# Design review: a minibinder for a Mycobacteriales metallo-beta-lactamase superfamily protein

A methionine on a loop is the landmark of this site on a metallo-beta-lactamase superfamily protein from Mycobacteriales. Prolines and aromatic rings surround it, with charged residues toward the edges. All structures and binding changes described here were predicted by a computational model, and none was observed experimentally.

Target sequence: MAEPFREIAPGLFWLGDCLKFEYGDEIWHGHVSTYLVVGDERTLLLDTGHPAHWGVVESALDELLGDRPLDFVLPTHPEMPHAGNLPHLARKYPGLTVVGDTRDYHLYYPQLAERLAPTPVGERIDLGGREIHVLPAIWRDLPNTVWAFDTGSGVMFVADGFSYSHHHFNGECRLYSSELPQAPDLEQTVFLNERALFWTRHVDSGHSEPDLEALFERYRPTLVAPAHGSVIDRLDEMVELLKTGMAESRKQNRLVAAQWAPTDGTR

Starting sequence of the 76-residue binder: RRFEFLYGLDVPDLVEKVHGQLWEFKISGSADIEDLEELMEIAEYHYRKNPDDEDARYYALMLYFEAYYLYEFFRN

Folding the sequences together gives this model.
């Protein structure tokens, strides 16, 4: 039975579970990560997990927080894996406040309107003894996607940025990138990149690299925590691989699409 | 229609089935446009039939726009 969480730094916990799908004769896992940050005064959950995983997320929160409330939730962007448990969280934690770039959440879920505390890029969320800095999402899928940085651990949370398609097997759900039995390769970064961050097929991602470099120089993260895929603990190697995958996604776009098209050709 | 049974599901089962299907389309890199149109219709149906259930409407909106995003992606 897999542990429902992993402490990846003092007061920082990696939660979540996998979406499973059949690929050939195998069952592949697509992990959906969420992160709990426990400060001296306040607690924050970064992303909510998928609704199918509420039981796992709730069980982890019960164990880690006990009687302590969850004070904040920061959905990195409004998609099912990242915001899908907002109704459950709002019901479980009556004092919960939604932070981050909260545009339009009141339209999606009107009962949250009085519980939104917009904390856009450039703002900070004080948890007591540590802060969450809301960062620009250098590689993003939606206009209001944000990244974040935890000053207590030095971990940078990058949402769908730095995601990669190494679908893990049973027992690999919370392994660091260096702990995987097979290191991710270029094809794995290209595959998920061009599907999750589709703009990389059309836009030269090299234009974003100076902003990424400046962000990493300013914050010097110890780990990079994507929403999908393993937490990245070998940053220099993985960052270079993922930059190369972003650039290759544009170059290989038409060839990859032809190779993966269904044989019946329906559209 | 391929997804006709989804009209009769409650919202938690709807979320699991529809998002799972959209995920499979994304991973495979292939989807039938008519399937995506059908999923959008089903999501809209669940939105309209639940005028007083804000949870149901929340999930229906999320499913609709995620299906719409893939529809735009694959039709081009």
């Amino acid at each position: 039975m897999a542990e429902p969480f992993r402490e990846i730094a003092p007061g920082l916990f990696w939660l979540g579970d996998c979406l499973k799908f059949e690929y050939g004769d195998e069952i592949w896992h697509g992990h959906v990560s969420t992160y709990l940050v426990v400060g001296d005064e306040r607690t924050l959950l970064l992303d909510t997990g998928h609704p199918a995983h509420w039981g796992v997320v709730e069980s982890a929160l019960d164990e880690l927080l006990g009687d302590r409330p969850l004070d904040f939730v920061l959905p990195t962007h409004p998609e099912m894996p990242h915001a899908g448990n907002l109704p459950h969280l709002a019901r479980k934690y009556p004092g919960l406040t939604v932070v981050g770039d909260t545009r339009d959440y009141h339209l999606y879920y009107p009962q949250l309107a009085e519980r939104l505390a917009p904390t856009p890029v450039g703002e900070r969320i004080d948890l007591g003894g540590r802060e969450i800095h809301v960062l620009p999402a250098i590689w993003r899928d939606l206009p209001n996607t944000v990244w974040a940085f935890d000053t207590g651990s030095g971990v940078m949370f990058v949402a769908d940025g730095f995601s990669y398609s190494h679908h893990h097997f049973n027992g690999e759900c919370r392994l660091y990138s260096s702990e995987l039995p097979q290191a991710p390769d270029l094809e794995q970064t290209v595959f998920l990149n061009e599907r999750a961050l589709f703009w990389t097929r059309h836009v030269d991602s090299g234009h974003s690299e100076p902003d990424l470099e400046a962000l990493f120089e300013r914050y010097r993260p110890t780990l990079v925590a994507p929403a999908h895929g393993s937490v990245i603990d070998r940053l220099d190697e993985m960052v270079e691989l993922l930059k190369t995958g972003m650039a290759e996604s544009r170059k290989q776009n038409r060839l990859v699409a032809a190779q993966w098209a269904p044989t019946d050709g329906t559209r | 229609r391929r997804f006709e049974f989804l009209y009769g599901l409650d919202v938690p089962d709807l979320v699991e089935k529809v998002h799972g299907q959209l995920w499979e389309f994304k991973i495979s890199g292939s989807a039938d446009i008519e399937d995506l149109e059908e999923l959008m219709e089903i999501a809209e149906y669940h939105y309209r039939k639940n005028p007083d259930d804000e949870d149901a409407r929340y999930y229906a909106l999320m499913l609709y726009f995620e299906a719409y995003y893939l529809y735009e992606f694959f039709r081009n």

The binder met the target with its second and fourth helices, both touching that methionine, Met80. Each variant was built on the best design so far and compared with it.

## The fourth helix and the scaffold behind it

The first variant combined Asp55→Ile, Phe65→Ile and Asn76→Asp. The binder's Asp55 had formed a salt bridge with target Arg91 and a hydrogen bond with target Tyr109. Phe65 had rested on target Tyr108, and Asn76 had grazed target Arg267. The predicted effect on binding was a large reduction, and the swaps were dropped. Ile55 lay against the target's Pro87, Arg91 and Tyr109 without polar bonds, Ile65 still reached Tyr108, and Asp76 had no lasting contact. No single swap could be blamed.

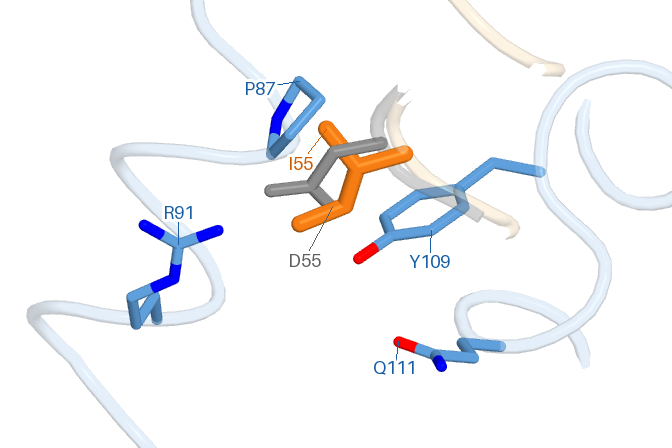
Asp55→Ile beside target Pro87, Arg91 and Tyr109, with the old side chain gray, the new one orange and target residues blue. Throughout, dashed lines are the polar contacts of just the one model drawn; the discussion ignores those that don't recur across predictions.

Ile33→Thr changed a residue in the binder's third helix that had no regular contact with the target. Once it was introduced, the binder was predicted to be neither tighter nor weaker, and Ile33 stayed. Threonine also remained clear of the target, which probably explained the indifference.

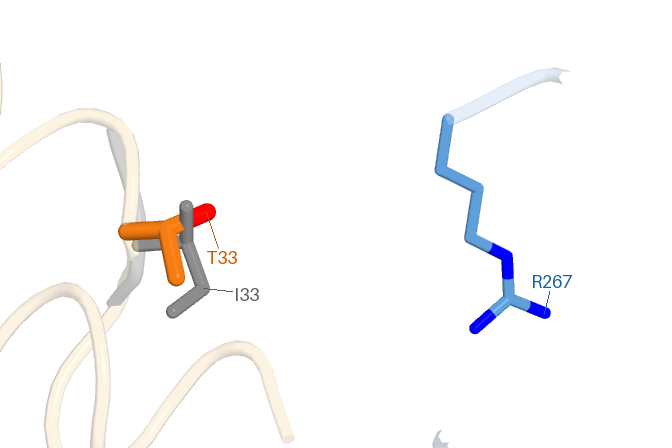
Ile33→Thr, shown with target Arg267.

Glu54→Met replaced a binder glutamate that had leaned on target Tyr109 and Pro110 and hydrogen-bonded to target Gln111, including its backbone. For this swap, computed binding was steady, so it was not adopted. Methionine touched Tyr109 and Gln111 without the hydrogen bonds, suggesting that those bonds added little or that nonpolar contact made up for them.

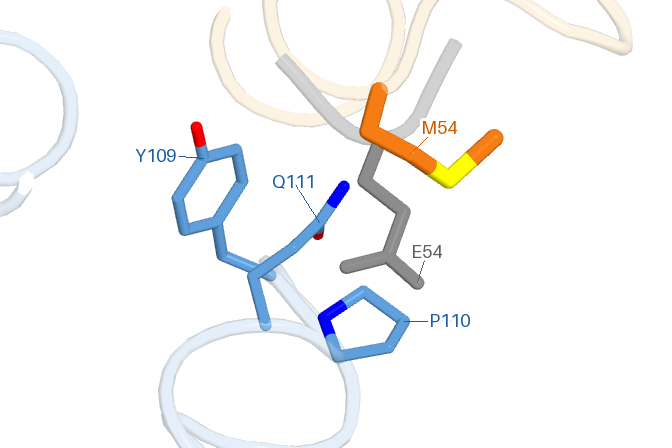
Glu54→Met beside target Tyr109, Pro110 and Gln111.

## Around the target's Met80 and Arg195

His19→Val, Leu63→Phe and Phe65→Ala came together. The binder's His19 had hydrogen-bonded to target His50 and pressed against target Met80 and Pro81. Leu63 had also touched Met80, and Phe65 had covered Tyr108. The modelled effect was a large reduction in binding, and the variant was discarded. Val19 reached only target Leu19 and His50, Phe63 hardly met Met80, and Ala65 lost its contact. The binder's Val15 and Tyr59 also came away from Met80. Uncovering that methionine was a plausible cause, though the swaps were not separated.

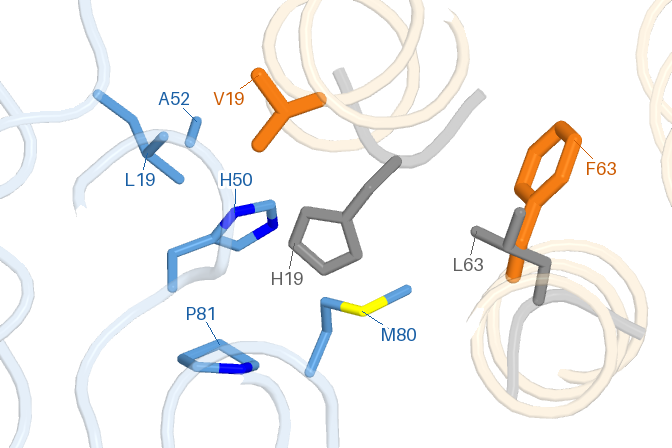
His19→Val and Leu63→Phe near target Leu19, His50, Met80 and Pro81.

Phe73→Arg altered the far end of the binder's fourth helix, where the ring had lain against target Phe198 and Arg201. With this swap, the design became a tighter binder in the model, and Arg73 was carried forward. Arginine kept the Phe198 contact and added a hydrogen bond to the backbone of target Arg195, while the binder's Trp23 picked up target His228. Arginine probably suited the spot because its long chain can lie on a ring while its tip donates to a backbone carbonyl.

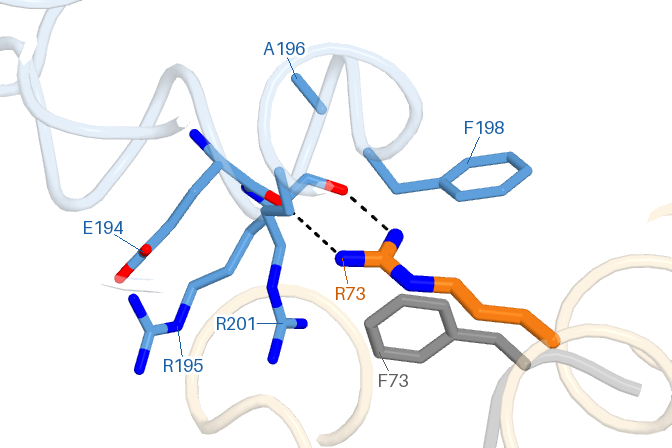
Phe73→Arg beside target Arg195, Phe198 and Arg201.

His19→Tyr exchanged the binder ring that had bonded to target His50 and touched Met80 and Pro81. Predicted binding held level, and histidine was retained. Tyrosine lost the hydrogen bond but still touched all those residues, and it reached target Leu19 as the binder's Trp23 withdrew from Leu19 and His228. A ring filling this space may have mattered more than the bond.

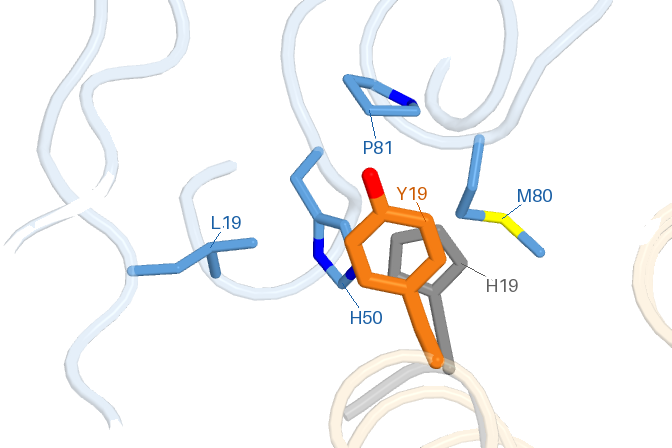
His19→Tyr among target Leu19, His50, Met80 and Pro81.

## Along the target's Pro87 helix and its neighbors

The next variant carried Glu54→Leu, Tyr58→Ile and Arg73→Glu. The binder's Glu54 had bonded to target Gln111, and Arg73 had engaged target Arg195 and Phe198. Tyr58 had sat among the target's Leu86, Pro87, Tyr108 and Tyr109, hydrogen-bonding to the backbone of Ala83. The computed effect was a severe reduction in binding, and none of the swaps was kept. The model could not place the binder reliably, so new contacts were unknown. Isoleucine lacks tyrosine's reach and hydroxyl, and glutamate cannot donate to a carbonyl, so either might have contributed.

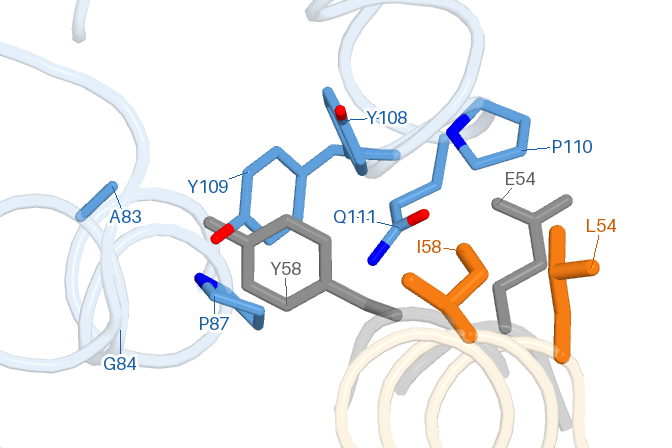
Tyr58→Ile and Glu54→Leu, shown with target Ala83, Pro87, Tyr108, Tyr109 and Gln111.

Tyr59→Lys replaced a binder ring that had contacted the target's Pro51, Met80, Gly84 and Pro87 and hydrogen-bonded to the Gly84 backbone. With lysine in place, the design was predicted to be a far weaker binder, and Tyr59 stayed. No dependable arrangement of the complex emerged. This largely nonpolar patch probably needed a broad ring and poorly accommodated a flexible, charged chain.

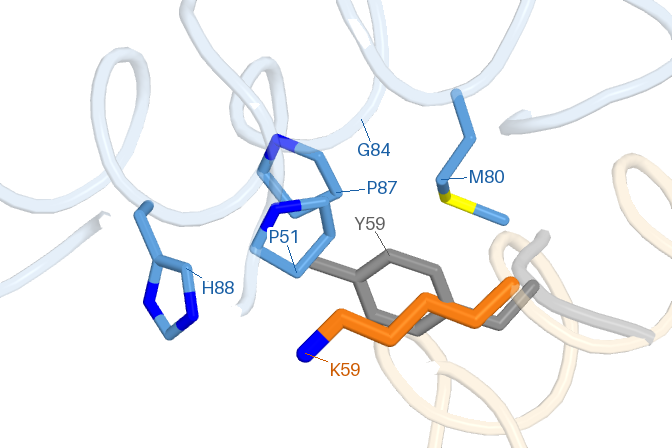
Tyr59→Lys, shown with target Pro51, Met80, Gly84 and Pro87.

Val15→Ala, Tyr69→Ala and Arg73→Ile were tried together. The binder's Val15 had touched target Pro51 and Met80, Tyr69 had brushed target Leu142, and Arg73 had bonded to the target's Arg195 backbone. For this set, expected binding was lower, and it was set aside. Ala15 kept only Met80, Ala69 lost touch with the target, and Ile73 kept Phe198 without the hydrogen bond. Losing that bond fitted the earlier result with arginine, but the smaller side chains could also have played a part.

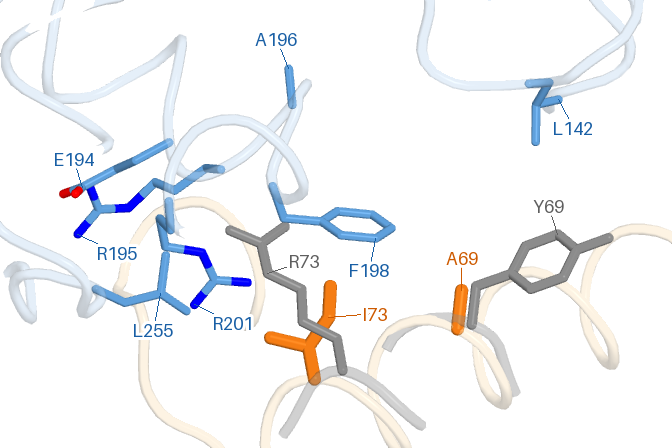
Arg73→Ile and Tyr69→Ala near target Leu142, Arg195 and Phe198.

Ile27→Met, Tyr59→Trp and Met62→Leu formed another variant. The binder's Ile27 had touched target Trp28 and Phe191, with a backbone hydrogen bond to Arg195. Tyr59 had occupied the patch between target Pro51 and Pro87, and Met62 had met the target's Glu79, Met80, Ala83 and Tyr108. The predicted effect on binding was an improvement, and all three swaps were carried forward.

Met27 kept its backbone bond and lay on target Phe191 and Leu192. Trp59 preserved the Gly84 hydrogen bond and touched Met80, Pro87 and now target His88, while Leu62 held Met80 and Tyr108. The binder's Tyr58 also settled against Ala83. A closer nonpolar fit was a reasonable explanation, but the credit belonged to the group.

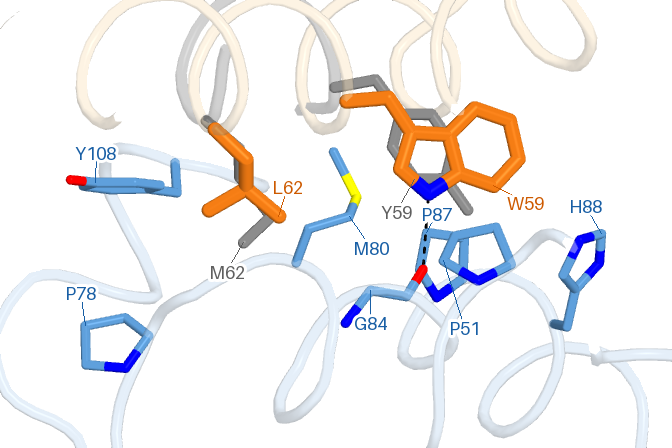
Tyr59→Trp and Met62→Leu among target Met80, Gly84, Pro87, His88 and Tyr108.

## Near the target's Tyr108 and Glu79

Phe65→Ile, now on its own, replaced the binder ring resting on target Tyr108. The resulting design was computed to bind neither more tightly nor more weakly, and Phe65 remained. Isoleucine maintained the contact, although the binder's Leu62 slipped off Tyr108. An aliphatic side chain apparently sufficed, making this swap an unlikely sole cause of the first variant's loss.

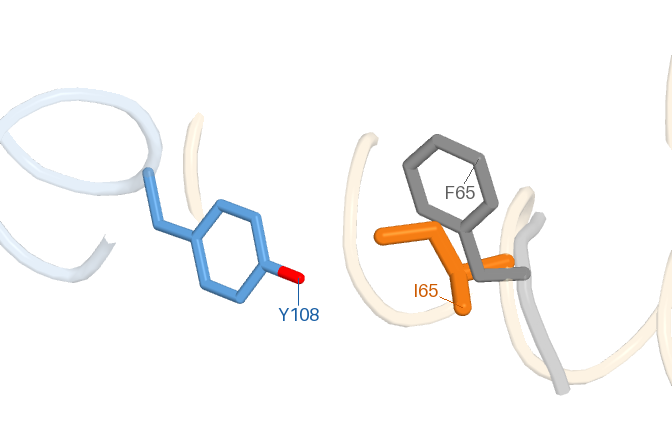
Phe65→Ile against target Tyr108.

Tyr69→Arg changed a binder residue that had only skimmed target Leu142. For this swap, modelled binding was higher, and Arg69 joined the best design so far. Arginine lay along Leu142 and target Glu79 and formed a salt bridge with the glutamate. The gain probably came from giving a nearby acidic group an oppositely charged partner.

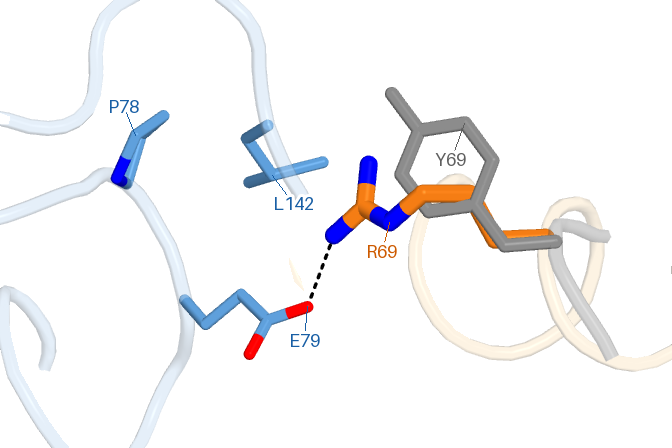
Tyr69→Arg beside target Glu79 and Leu142.

Glu16→Leu, Tyr47→Lys and Tyr58→Ser were introduced together. The binder's Glu16 had touched target Ala52, Tyr47 had made no regular contact, and Tyr58 had filled the space between target Ala83, Pro87 and Tyr108. The predicted effect was a steep reduction in binding, and the swaps were abandoned.

Leu16 only grazed target Trp260, and Lys47 stayed clear. Ser58 touched target Tyr109 and hydrogen-bonded to Gln111 and the Tyr108 backbone, but no longer reached Ala83, Leu86 or Pro87. The binder's Glu54 also lost much of its hold. The new bonds probably could not replace the ring's packing, although Tyr58 was never changed alone.

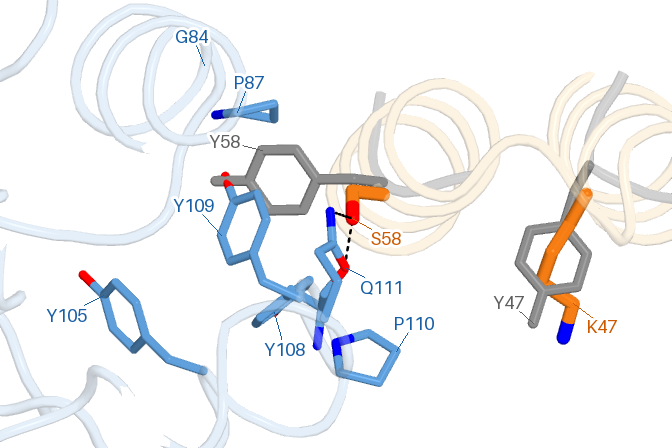
Tyr58→Ser and Tyr47→Lys, shown with target Pro87, Tyr108, Tyr109 and Gln111.

## The second helix and the interface margins

Val15→Leu came with Phe25→Leu and Ala31→Asn. Of these binder residues, only Val15 had regularly touched the target, at Pro51 and Met80. With the three in place, the design was expected to be a weaker binder, and they were not retained. Leu15 made only glancing contact with target His50, Pro51 and Met80, and the other two remained off the interface. Leucine may have fitted less well than compact valine, though effects on the binder's own fold could not be excluded.

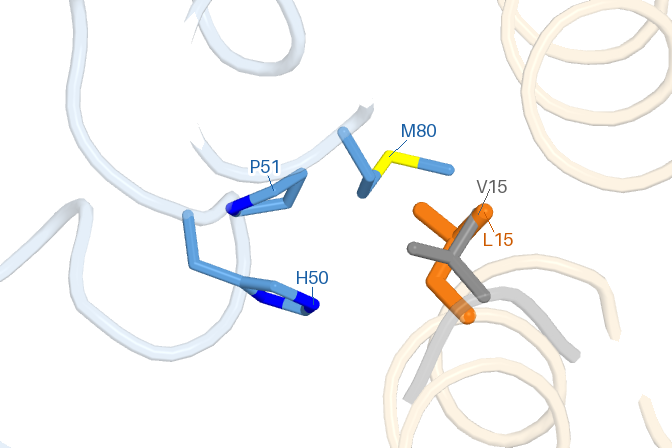
Val15→Leu near target His50, Pro51 and Met80.

Glu24→Lys reversed the charge of a binder residue that had rested on target Phe21. Predicted binding was essentially unchanged, and Glu24 stayed. Lysine found no lasting partner, suggesting that the original contact had contributed little.

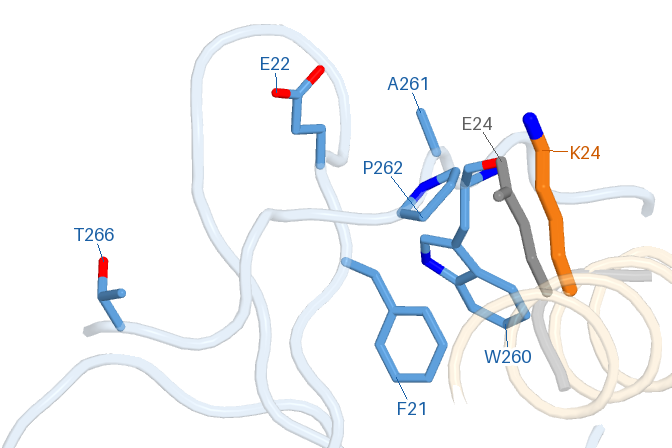
Glu24→Lys near target Phe21 and Glu22.

Asp55→Ala shortened the binder residue that had touched target Pro87, paired with Arg91 and hydrogen-bonded to Tyr109. Its computed effect on binding was neutral, and the aspartate was kept. Alanine touched only Pro87. The salt bridge therefore seemed dispensable, perhaps because water competed for it, and its loss was not enough to explain the first variant.

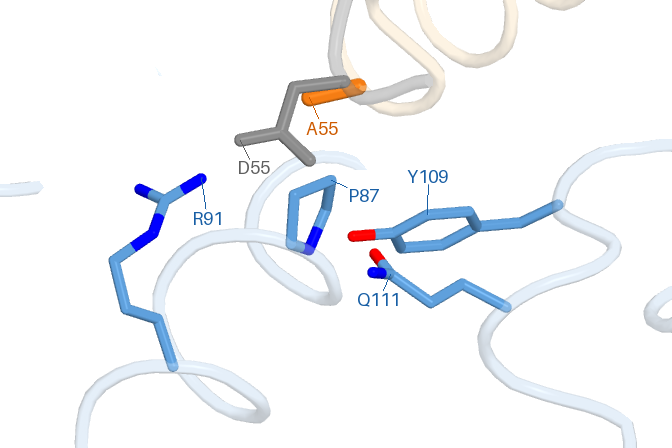
Asp55→Ala beside target Pro87, Arg91 and Tyr109.

Asp32→Pro changed a binder loop residue with no regular target contact. In the model it made the binder neither tighter nor weaker, and it was not adopted. Proline also stayed off the target, and a new hydrogen bond from the binder's Trp23 to the backbone of target Lys20 brought no evident benefit.

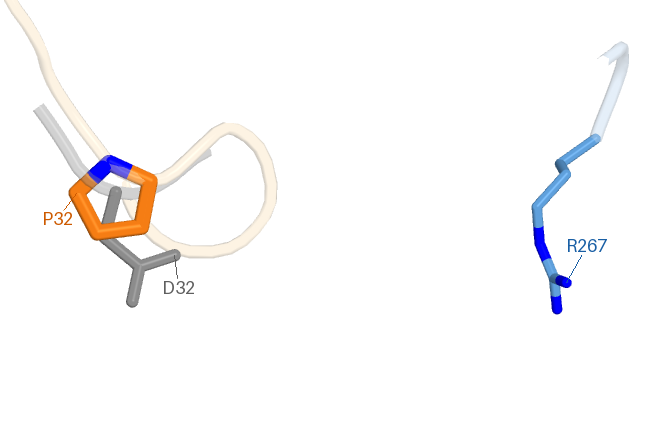
Asp32→Pro, shown with target Arg267.

## The resulting complex

The best design overall carried Ile27→Met, Tyr59→Trp, Met62→Leu, Tyr69→Arg and Phe73→Arg. It was predicted to bind far better than the starting design, with a confidently modelled interface.

Final sequence: RRFEFLYGLDVPDLVEKVHGQLWEFKMSGSADIEDLEELMEIAEYHYRKNPDDEDARYWALLLYFEAYRLYERFRN

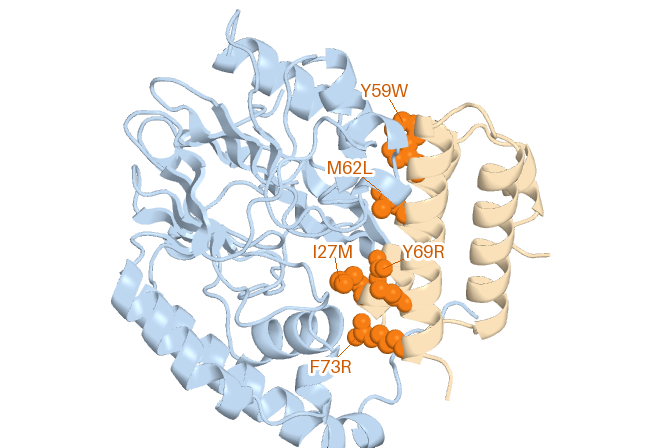
The whole final complex, with the target pale blue, the binder pale orange and side chains that differ from the start as orange spheres.

## What the target wants from a binder

The predictions favored a well-covered nonpolar center around the target's Met80, Pro87 and Tyr108. Binder position 59 did best with a large aromatic residue able to hydrogen-bond to the target's Gly84 backbone, while tyrosine appeared to suit position 58. Around them, the favored design had valine at 15, methionine at 27 and leucines at 62 and 63, although these were tested only in combinations. Histidine or tyrosine served at 19, and phenylalanine or isoleucine at 65.

The clearest individual predicted gains came from arginine at binder position 69, paired with target Glu79, and at 73, lying on target Phe198 and bonding to the Arg195 backbone. Binder positions 24, 32, 33, 54 and 55 each tolerated a single swap without benefit.

The predictions argued most directly against lysine at binder position 59. With less certainty, they also disfavored shrinking Tyr58 or His19, resizing Val15, replacing Arg73 with an acidic or purely nonpolar residue, and any combination that left the target's Met80 less covered.